# Designing a minibinder for ornithine aminotransferase

A phenylalanine on a loop, with an arginine close by, marks our site on ornithine aminotransferase from Pentapetalae. The target sequence may represent one domain of the enzyme, and the binder is a helical protein of 92 residues. All structures and outcomes here are computed, not measured.

Target sequence: MHKLSLDISQFYRSAQLGQELRHHLLKIQQQYPNYIREVQGRGLFNAVELNSKNLCPISAYDICLQLKERVLAKPTHDTIIRLTPPLSISLDELQEASKALSDVLEHDLPKMQKAKPEHVSPTSSNICDRCIE

Starting binder: SEAVEAIFRAESLEEILQRMASRANEIMEEEDLERGAEKYRELVEAGKKYMLLEALANFLGVALNFLRKNAESESQRELVEEMEDISWEALR

The two are predicted to dock like this:
């Protein structure tokens, strides 16, 4: 029976979940060091910084769309994916979310790069903050 | 606020963590989302002042997800996004 009330045990739970998520993200970075520049985070606040040079023309927003929102992932700017899992998430669900990201990088990204024009427009705004959208 | 500042005058890590948890619970107990967000901001600023943001991140993430889940209007969702941004700025 989970309560919404926080106590010291939830402090350790948050730390555990964050550490496990970052462990998975670091393994993905080792597999795709050309796409993932840095894994960052503290507790439930986690982020992946992408190497935009190698992802061009694909942005963090495009990757988040491909994740199909089953992963609680939010693009910030063109280069950062924020990941803020709920305290109730299971370790299996964390692994599934991590695998979804890995699958997008391995299988979907090459197709997305071929399908999207390398340069959309020299005059486009390049606005990529999509937390509200 | 004086209540938030009192967290950081505790004499042990365990007491600090319990007080942080109490303040995070107050954020989630607020019926008015805007008041909850203001308490969230106060906790972030106090954590910056006392350099305890590492410990706070574990509670702030839970409180932020709660505020996000309960935001109903566009202005409330924008406020939650602001709280997320100040948290990331502080944790940098």
């Amino acid at each position: 029976m989970h309560k919404l009330s926080l106590d010291i045990s939830q402090f350790y739970r948050s730390a555990q979940l964050g550490q496990e998520l970052r462990h998975h993200l670091l393994k993905i970075q080792q597999q795709y060091p050309n796409y993932i520049r840095e894994v960052q985070g503290r507790g439930l606040f986690n982020a992946v910084e992408l190497n935009s040079k190698n992802l061009c023309p694909i942005s963090a927003y495009d990757i988040c769309l491909q994740l199909k929102e089953r992963v609680l992932a939010k693009p910030t700017h063109d280069t950062i994916i924020r990941l803020t899992p709920p305290l109730s998430i299971s370790l299996d669900e964390l692994q599934e979310a991590s695998k979804a990201l890995s699958d997008v990088l391995e299988h979907d990204l090459p197709k997305m790069q071929k399908a999207k024009p390398e340069h959309v427009s020299p005059t486009s705004s390049n606005i990529c903050d999509r937390c509200i959208e | 606020s004086e209540a938030v500042e009192a967290i950081f005058r505790a004499e042990s890590l365990e007491e600090i963590l319990q007080r942080m948890a109490s303040r995070a619970n107050e954020i989630m107990e607020e019926e008015d989302l805007e008041r909850g967000a203001e308490k969230y901001r106060e906790l972030v600023e106090a954590g910056k002042k006392y350099m305890l943001l590492e410990a706070l991140a574990n509670f702030l993430g839970v409180a932020l997800n709660f505020l996000r889940k309960n935001a109903e209007s566009e202005s409330q969702r924008e406020l939650v996004e602001e709280m997320e941004d100040i948290s990331w700025e502080a944790l940098r």

At the start, binder helix 2 lies along target Ser5 to Phe11, helix 4 spans target Phe11 and Phe45, and helix 5 meets target Phe45 and Arg82. Each variant makes substitutions in the reference, the best binder so far, and is compared with it.

## Variant 1

Problem: Does changing glutamate 14 to phenylalanine strengthen binding to the target?

Solution: No, predicted binding gets weaker. On binder helix 2, Glu14 rests against target Ile8, which the new ring only grazes. A greasier side chain apparently offers little unless it sits snugly. The starting design remains the reference.

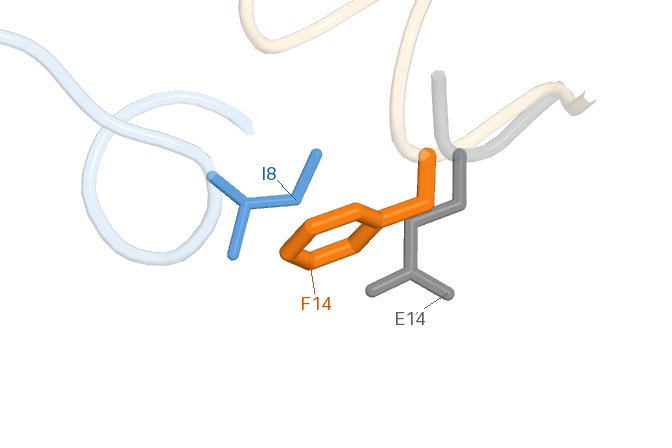
Glutamate 14 to phenylalanine beside target Ile8, with the old side chain gray, the new one orange and target residues blue. In every panel, a dashed line is a polar contact in that particular model; the text goes by what most predictions agree on, which may be fewer bonds.

## Variant 2

Problem: Does changing tryptophan 88 to phenylalanine cost us any binding?

Solution: No, it gains predicted binding and becomes the reference. On helix 5, the smaller ring keeps target Phe45, Asn46 and Arg82, and trades Ala47 for Thr84. Binder Arg68 also gains a hydrogen bond to target Thr84. A single ring may fit this patch more comfortably.

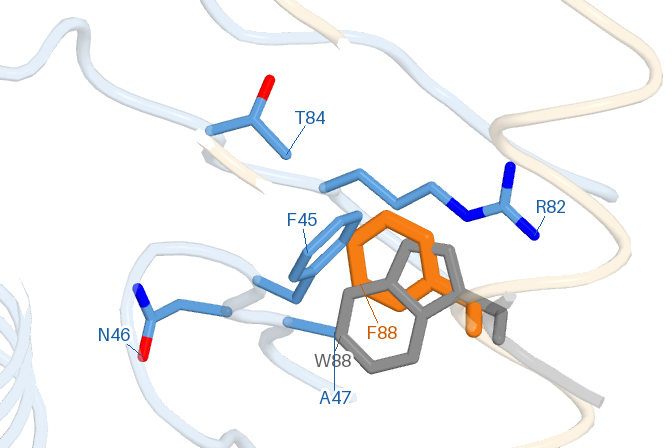
Tryptophan 88 to phenylalanine among target Phe45, Asn46, Ala47, Arg82 and Thr84.

## Variant 3

Problem: How should glutamate 29 to histidine rank against the reference?

Solution: About level in predicted binding, so we keep the reference. Binder Glu29 has no lasting target contact, whereas histidine hydrogen-bonds to the backbone of target Leu4. Losses elsewhere, including the bond from binder Arg68 to target Thr84, may offset that gain.

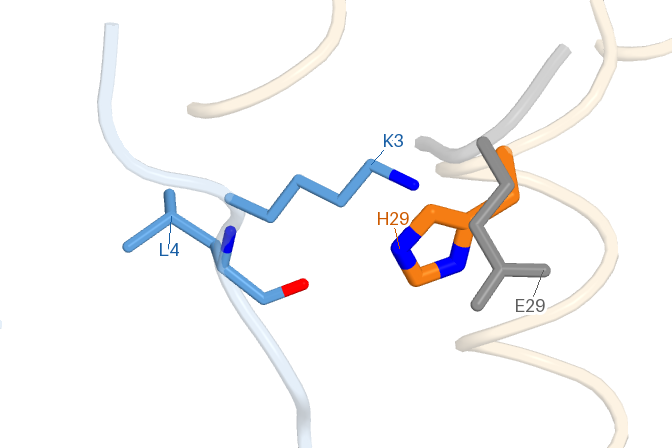
Glutamate 29 to histidine near target Lys3 and Leu4.

## Variant 4

Problem: Does changing leucine 91 to glycine strengthen binding?

Solution: No, binding is predicted to weaken. At the end of helix 5, Leu91 leans against target Arg42 and Phe45. Glycine keeps the backbone hydrogen bond to Arg42 but has no side chain to cover either residue, which likely explains the drop.

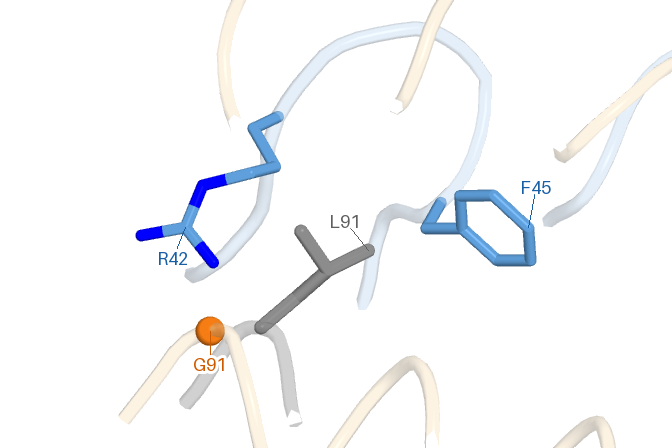
Leucine 91 to glycine beside target Arg42 and Phe45.

## Variant 5

Problem: Does changing glutamate 81 to methionine cost us any binding?

Solution: No cost; predicted binding holds, and the reference stays. The salt bridge from binder Glu81 to target Lys74 gives way to a faint touch. That charge pair seems dispensable, perhaps because binder Glu84 can also pair with the lysine.

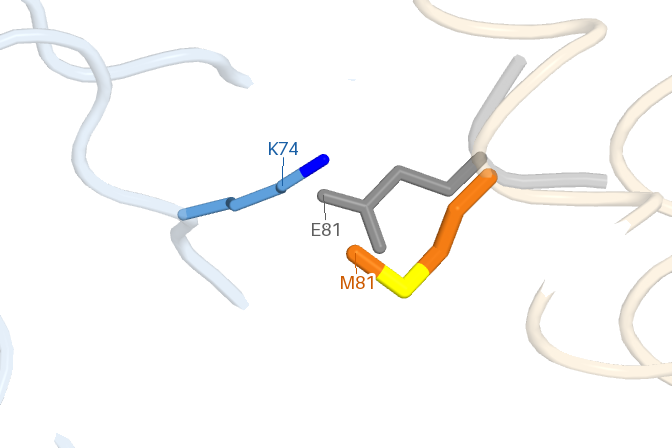
Glutamate 81 to methionine beside target Lys74.

## Variant 6

Problem: How should alanine 24 to leucine, together with serine 87 to threonine, rank against the reference?

Solution: Above it in predicted binding, and both substitutions carry forward. On helix 2, Ala24 hardly reaches target Leu6, while leucine settles against it. On helix 5, threonine meets target Phe45 as serine does. Extra nonpolar contact is a plausible cause, but neither substitution can take the credit alone.

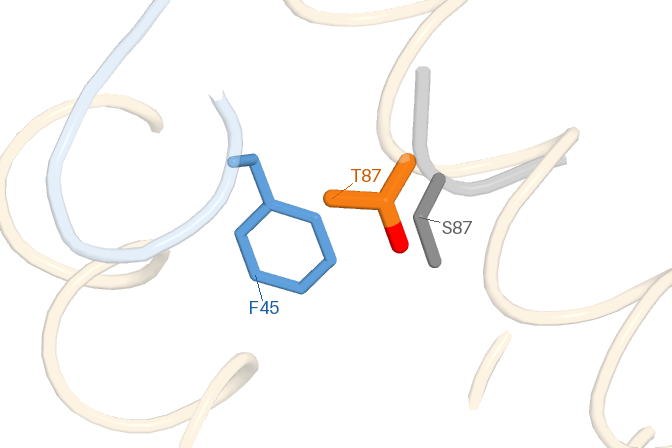
Serine 87 to threonine beside target Phe45.

## Variant 7

Problem: Does changing asparagine 65 to glutamine strengthen binding?

Solution: Yes, it strengthens predicted binding, giving a new reference. In the preceding design, Asn65 on helix 4 only skims target Leu44 and the Pro85 to Leu87 loop. Glutamine hydrogen-bonds to the backbone of target Pro85 and Leu87 and lies against Pro86. Its extra carbon probably brings the amide within comfortable reach.

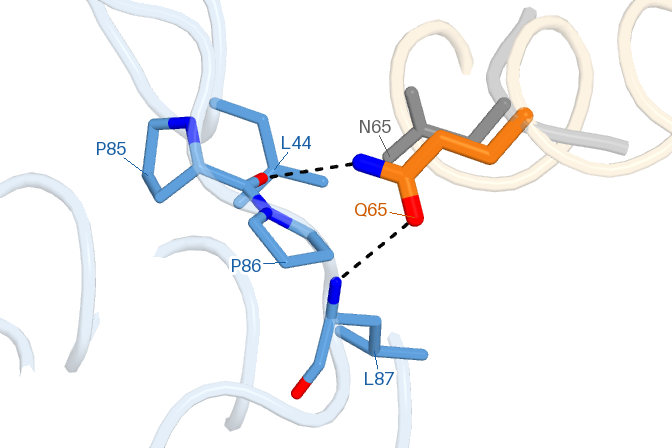
Asparagine 65 to glutamine near target Leu44, Pro85, Pro86 and Leu87.

## Variant 8

Problem: Does changing leucine 24 to valine cost us any binding?

Solution: Yes, much predicted binding is lost. Valine still contacts target Leu6, but binder Val62 leaves target Gln10 and binder Gln65 loses its bond to target Leu87. Valine is shorter and less suited to helices, so it may seat the binder differently.

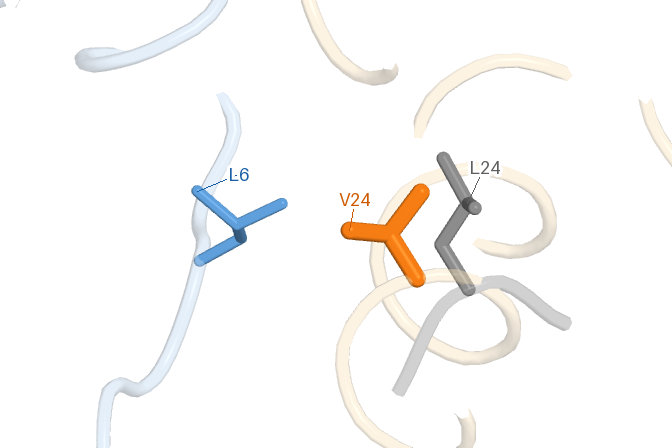
Leucine 24 to valine beside target Leu6.

## Variant 9

Problem: How should glutamine 65 to valine rank against the reference?

Solution: Far below it in predicted binding. Valine keeps contact with target Pro86, but its side chain cannot hydrogen-bond to the backbone of target Pro85 or Leu87. Taken with the asparagine result, this suggests the position needs both length and a polar tip.

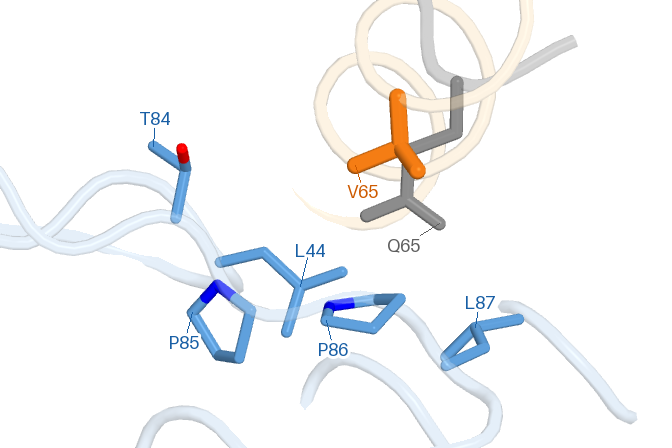
Glutamine 65 to valine near target Leu44, Thr84, Pro85, Pro86 and Leu87.

## Variant 10

Problem: Does changing phenylalanine 66 to asparagine strengthen binding?

Solution: No, predicted binding gets much weaker. Both side chains reach from helix 4 to target Leu4, but a small amide is a poor partner for leucine. Helix 2 also rearranges its contacts, with binder Leu17 leaving target Phe11 and binder Leu24 leaving target Leu6. The ring may help position that helix.

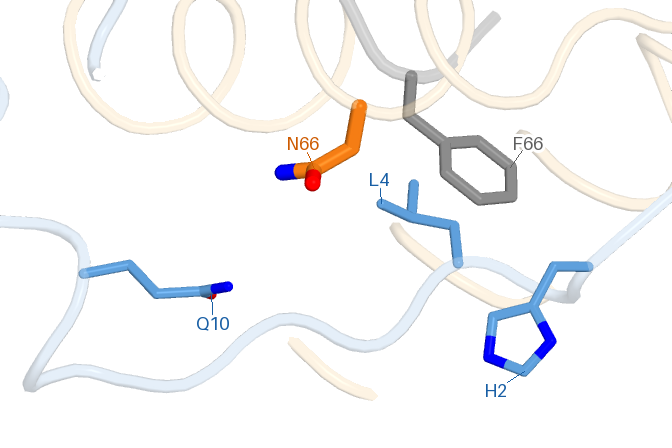
Phenylalanine 66 to asparagine near target His2, Leu4 and Gln10.

## Variant 11

Problem: Does changing phenylalanine 88 to leucine cost us any binding?

Solution: Yes, the predicted loss is large. Leucine keeps target Phe45 and Arg82 and picks up Ala47, but gives up Asn46 and Thr84. Binder Leu60 also parts from target Phe45. A flat aromatic face probably suits this surface better than a branched chain.

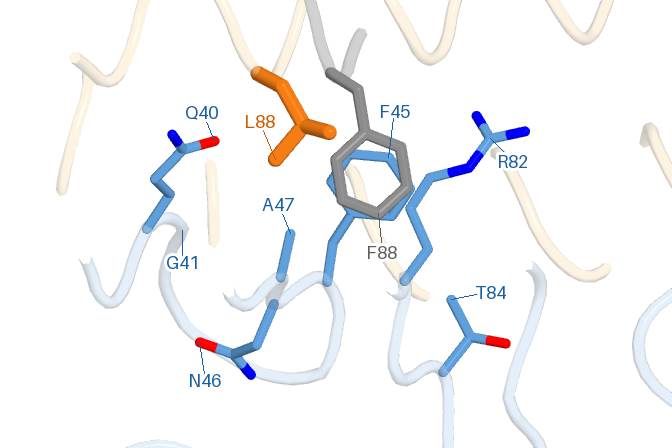
Phenylalanine 88 to leucine among target Gln40, Gly41, Phe45, Asn46, Ala47, Arg82 and Thr84.

## Variant 12

Problem: How should alanine 57 to glycine rank against the reference?

Solution: Far below it in predicted binding. Binder Ala57 only brushes target Arg42 and Phe45, and glycine brushes Arg42 and Gly43, so direct contacts explain little. Glycine may loosen helix 4, whose Leu60, Val62 and Gln65 lose contact with target Phe45, Gln10 and Pro86, respectively.

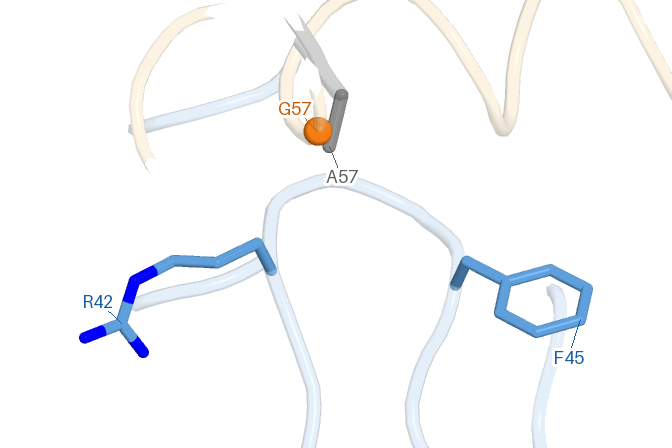
Alanine 57 to glycine near target Arg42 and Phe45.

## Variant 13

Problem: Does changing phenylalanine 88 back to tryptophan strengthen binding?

Solution: No, modelled binding gets weaker. Tryptophan keeps all of phenylalanine's partners and adds target Ala47. However, binder Glu84 loses its salt bridge to target Lys74, and binder Leu91 leaves target Arg42. The bulkier ring may nudge its neighbors on helix 5 out of place.

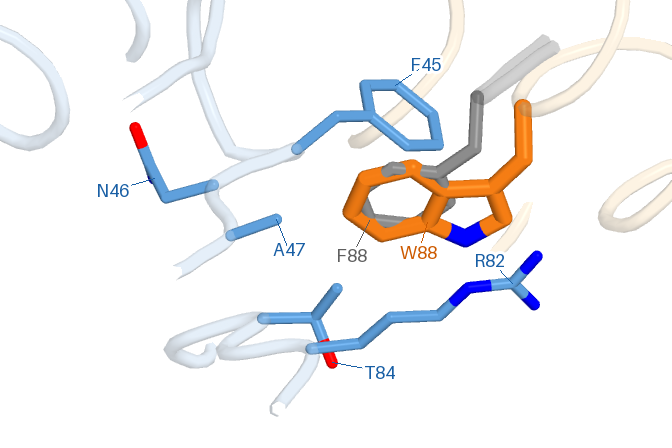
Phenylalanine 88 to tryptophan among target Phe45, Asn46, Ala47, Arg82 and Thr84.

## Variant 14

Problem: Does changing leucine 17 to methionine, together with leucine 60 to glycine, cost us any binding?

Solution: Yes, predicted binding falls sharply. Methionine preserves the contacts with target Ile8 and Phe11, while glycine on helix 4 all but abandons target Phe45. The salt bridge from binder Glu54 to target Arg42 also disappears. Glycine is the likelier cause, though the substitutions are not tested separately.

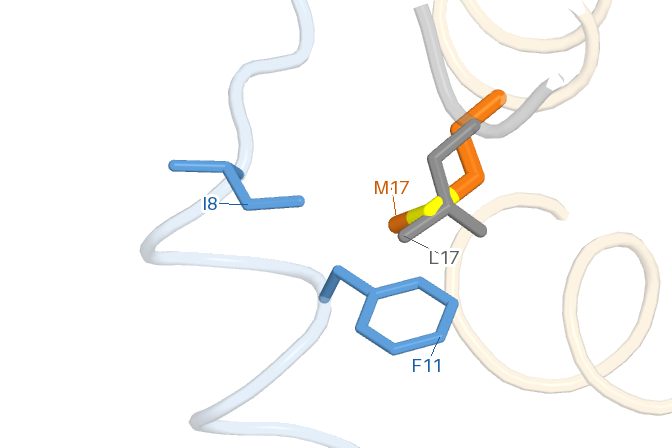
Leucine 17 to methionine beside target Ile8 and Phe11.

## Variant 15

Problem: How should leucine 60 to tryptophan rank against the reference?

Solution: Far below it in predicted binding. Tryptophan still meets target Phe45, but on helix 2, Leu17, Leu24 and Asn25 lose target Phe11, Leu6 and Ser5, respectively. The large ring may shift the binder's seating, suggesting that a medium side chain fits best.

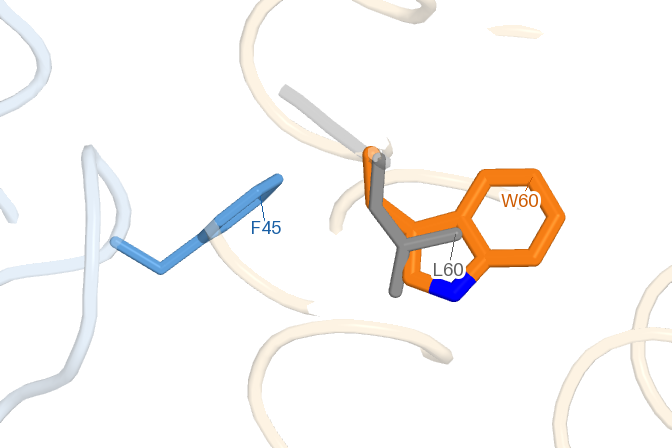
Leucine 60 to tryptophan beside target Phe45.

## Variant 16

Problem: Does changing asparagine 25 to tryptophan, together with arginine 92 to leucine, strengthen binding?

Solution: No, predicted binding stays about the same, and neither is kept. Binder Asn25 touches target Ser5 and hydrogen-bonds to the Leu6 backbone; tryptophan instead touches target Met1 and His2, bonding to the His2 backbone. At the binder's tip, Arg92 grazes target Gln40, while leucine nestles against Gln40, Gly41 and Asn46. Binder Leu24 and Met28 both lose target Leu6, so gains and losses may cancel.

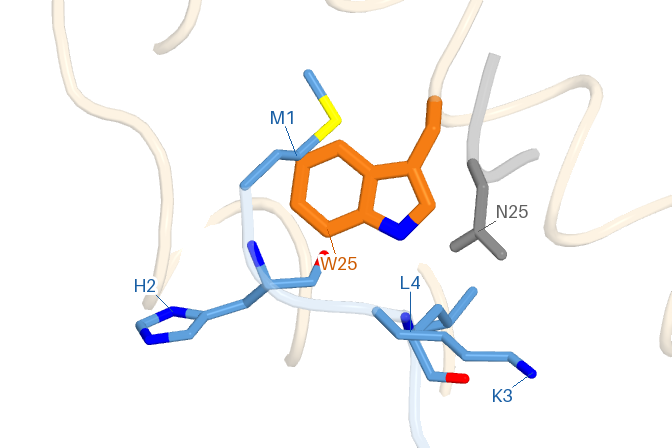
Asparagine 25 to tryptophan near target Met1, His2, Lys3 and Leu4, with the old binder laid onto the new pose.

## Variant 17

Problem: Does changing alanine 21 to isoleucine cost us any binding?

Solution: Yes, predicted binding is lost. On helix 2, isoleucine keeps alanine's contact with target Leu6 and adds Asp7, but binder Phe59 loses its hold on Leu6. The branched side chain may crowd a space that alanine fills adequately.

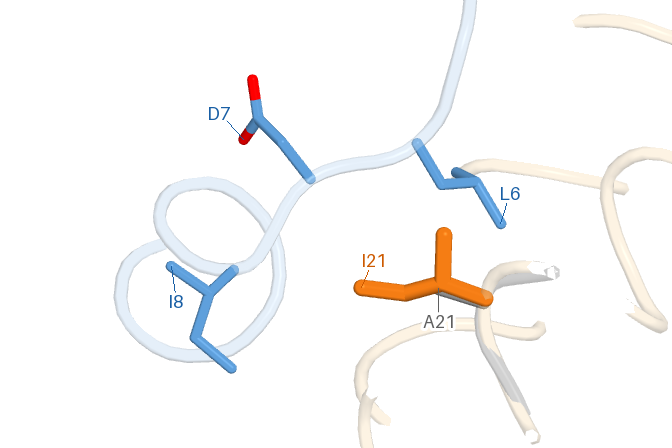
Alanine 21 to isoleucine near target Leu6, Asp7 and Ile8.

## Variant 18

Problem: How should phenylalanine 59 to valine, together with glycine 61 to valine, rank against the reference?

Solution: Below it in predicted binding. On helix 4, Phe59 spans target Leu6, Asp7 and Phe11, whereas valine reaches only Phe11. Val61 presses against target Leu44 and Phe45, which glycine scarcely meets. Losing the ring, crowding that loop, or both could be responsible.

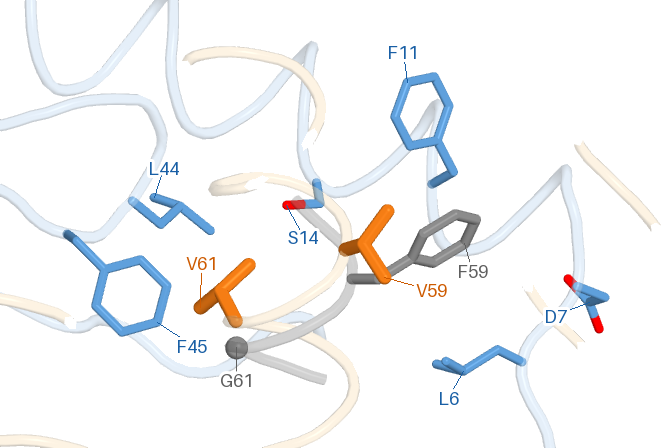
Phenylalanine 59 to valine and glycine 61 to valine among target Leu6, Asp7, Phe11, Ser14, Leu44 and Phe45.

## The resulting design

The best design is variant 7, which carries alanine 24 to leucine, asparagine 65 to glutamine, serine 87 to threonine and tryptophan 88 to phenylalanine. It is predicted to bind far better than the start, and its interface is modelled with confidence.

Final binder: SEAVEAIFRAESLEEILQRMASRLNEIMEEEDLERGAEKYRELVEAGKKYMLLEALANFLGVALQFLRKNAESESQRELVEEMEDITFEALR

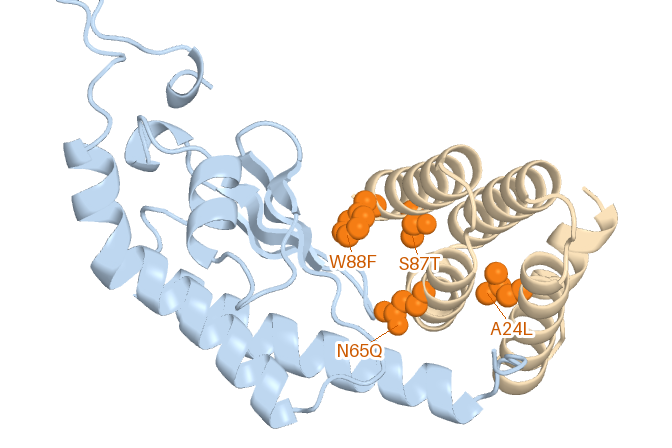
The whole final complex, with the target pale blue, the binder pale orange and side chains that differ from the start as orange spheres.

## What this target wants

Around target Phe45, the predictions favor closely sized nonpolar partners: binder Leu60, Leu91 and Phe88, joined in the model by Leu64 and Thr87. At binder position 88, phenylalanine does better than either tryptophan or leucine.

Along target Leu4, Leu6 and Phe11, they favor binder Phe66, Leu24 and a small Ala21, with Leu17, Met28 and Phe59 completing the modelled surface. The backbone of target Pro85 and Leu87 is best served by the long, polar Gln65 of the binder. Salt bridges accompany these patches, though the one from binder Glu81 appears optional.

The predictions argue against glycine at binder positions 57 and 91, and probably 60; against valine at 24 or 65; against asparagine at 66; and against extra bulk at 21, 60 or 88. They favor a new contact only when the surrounding fit survives it.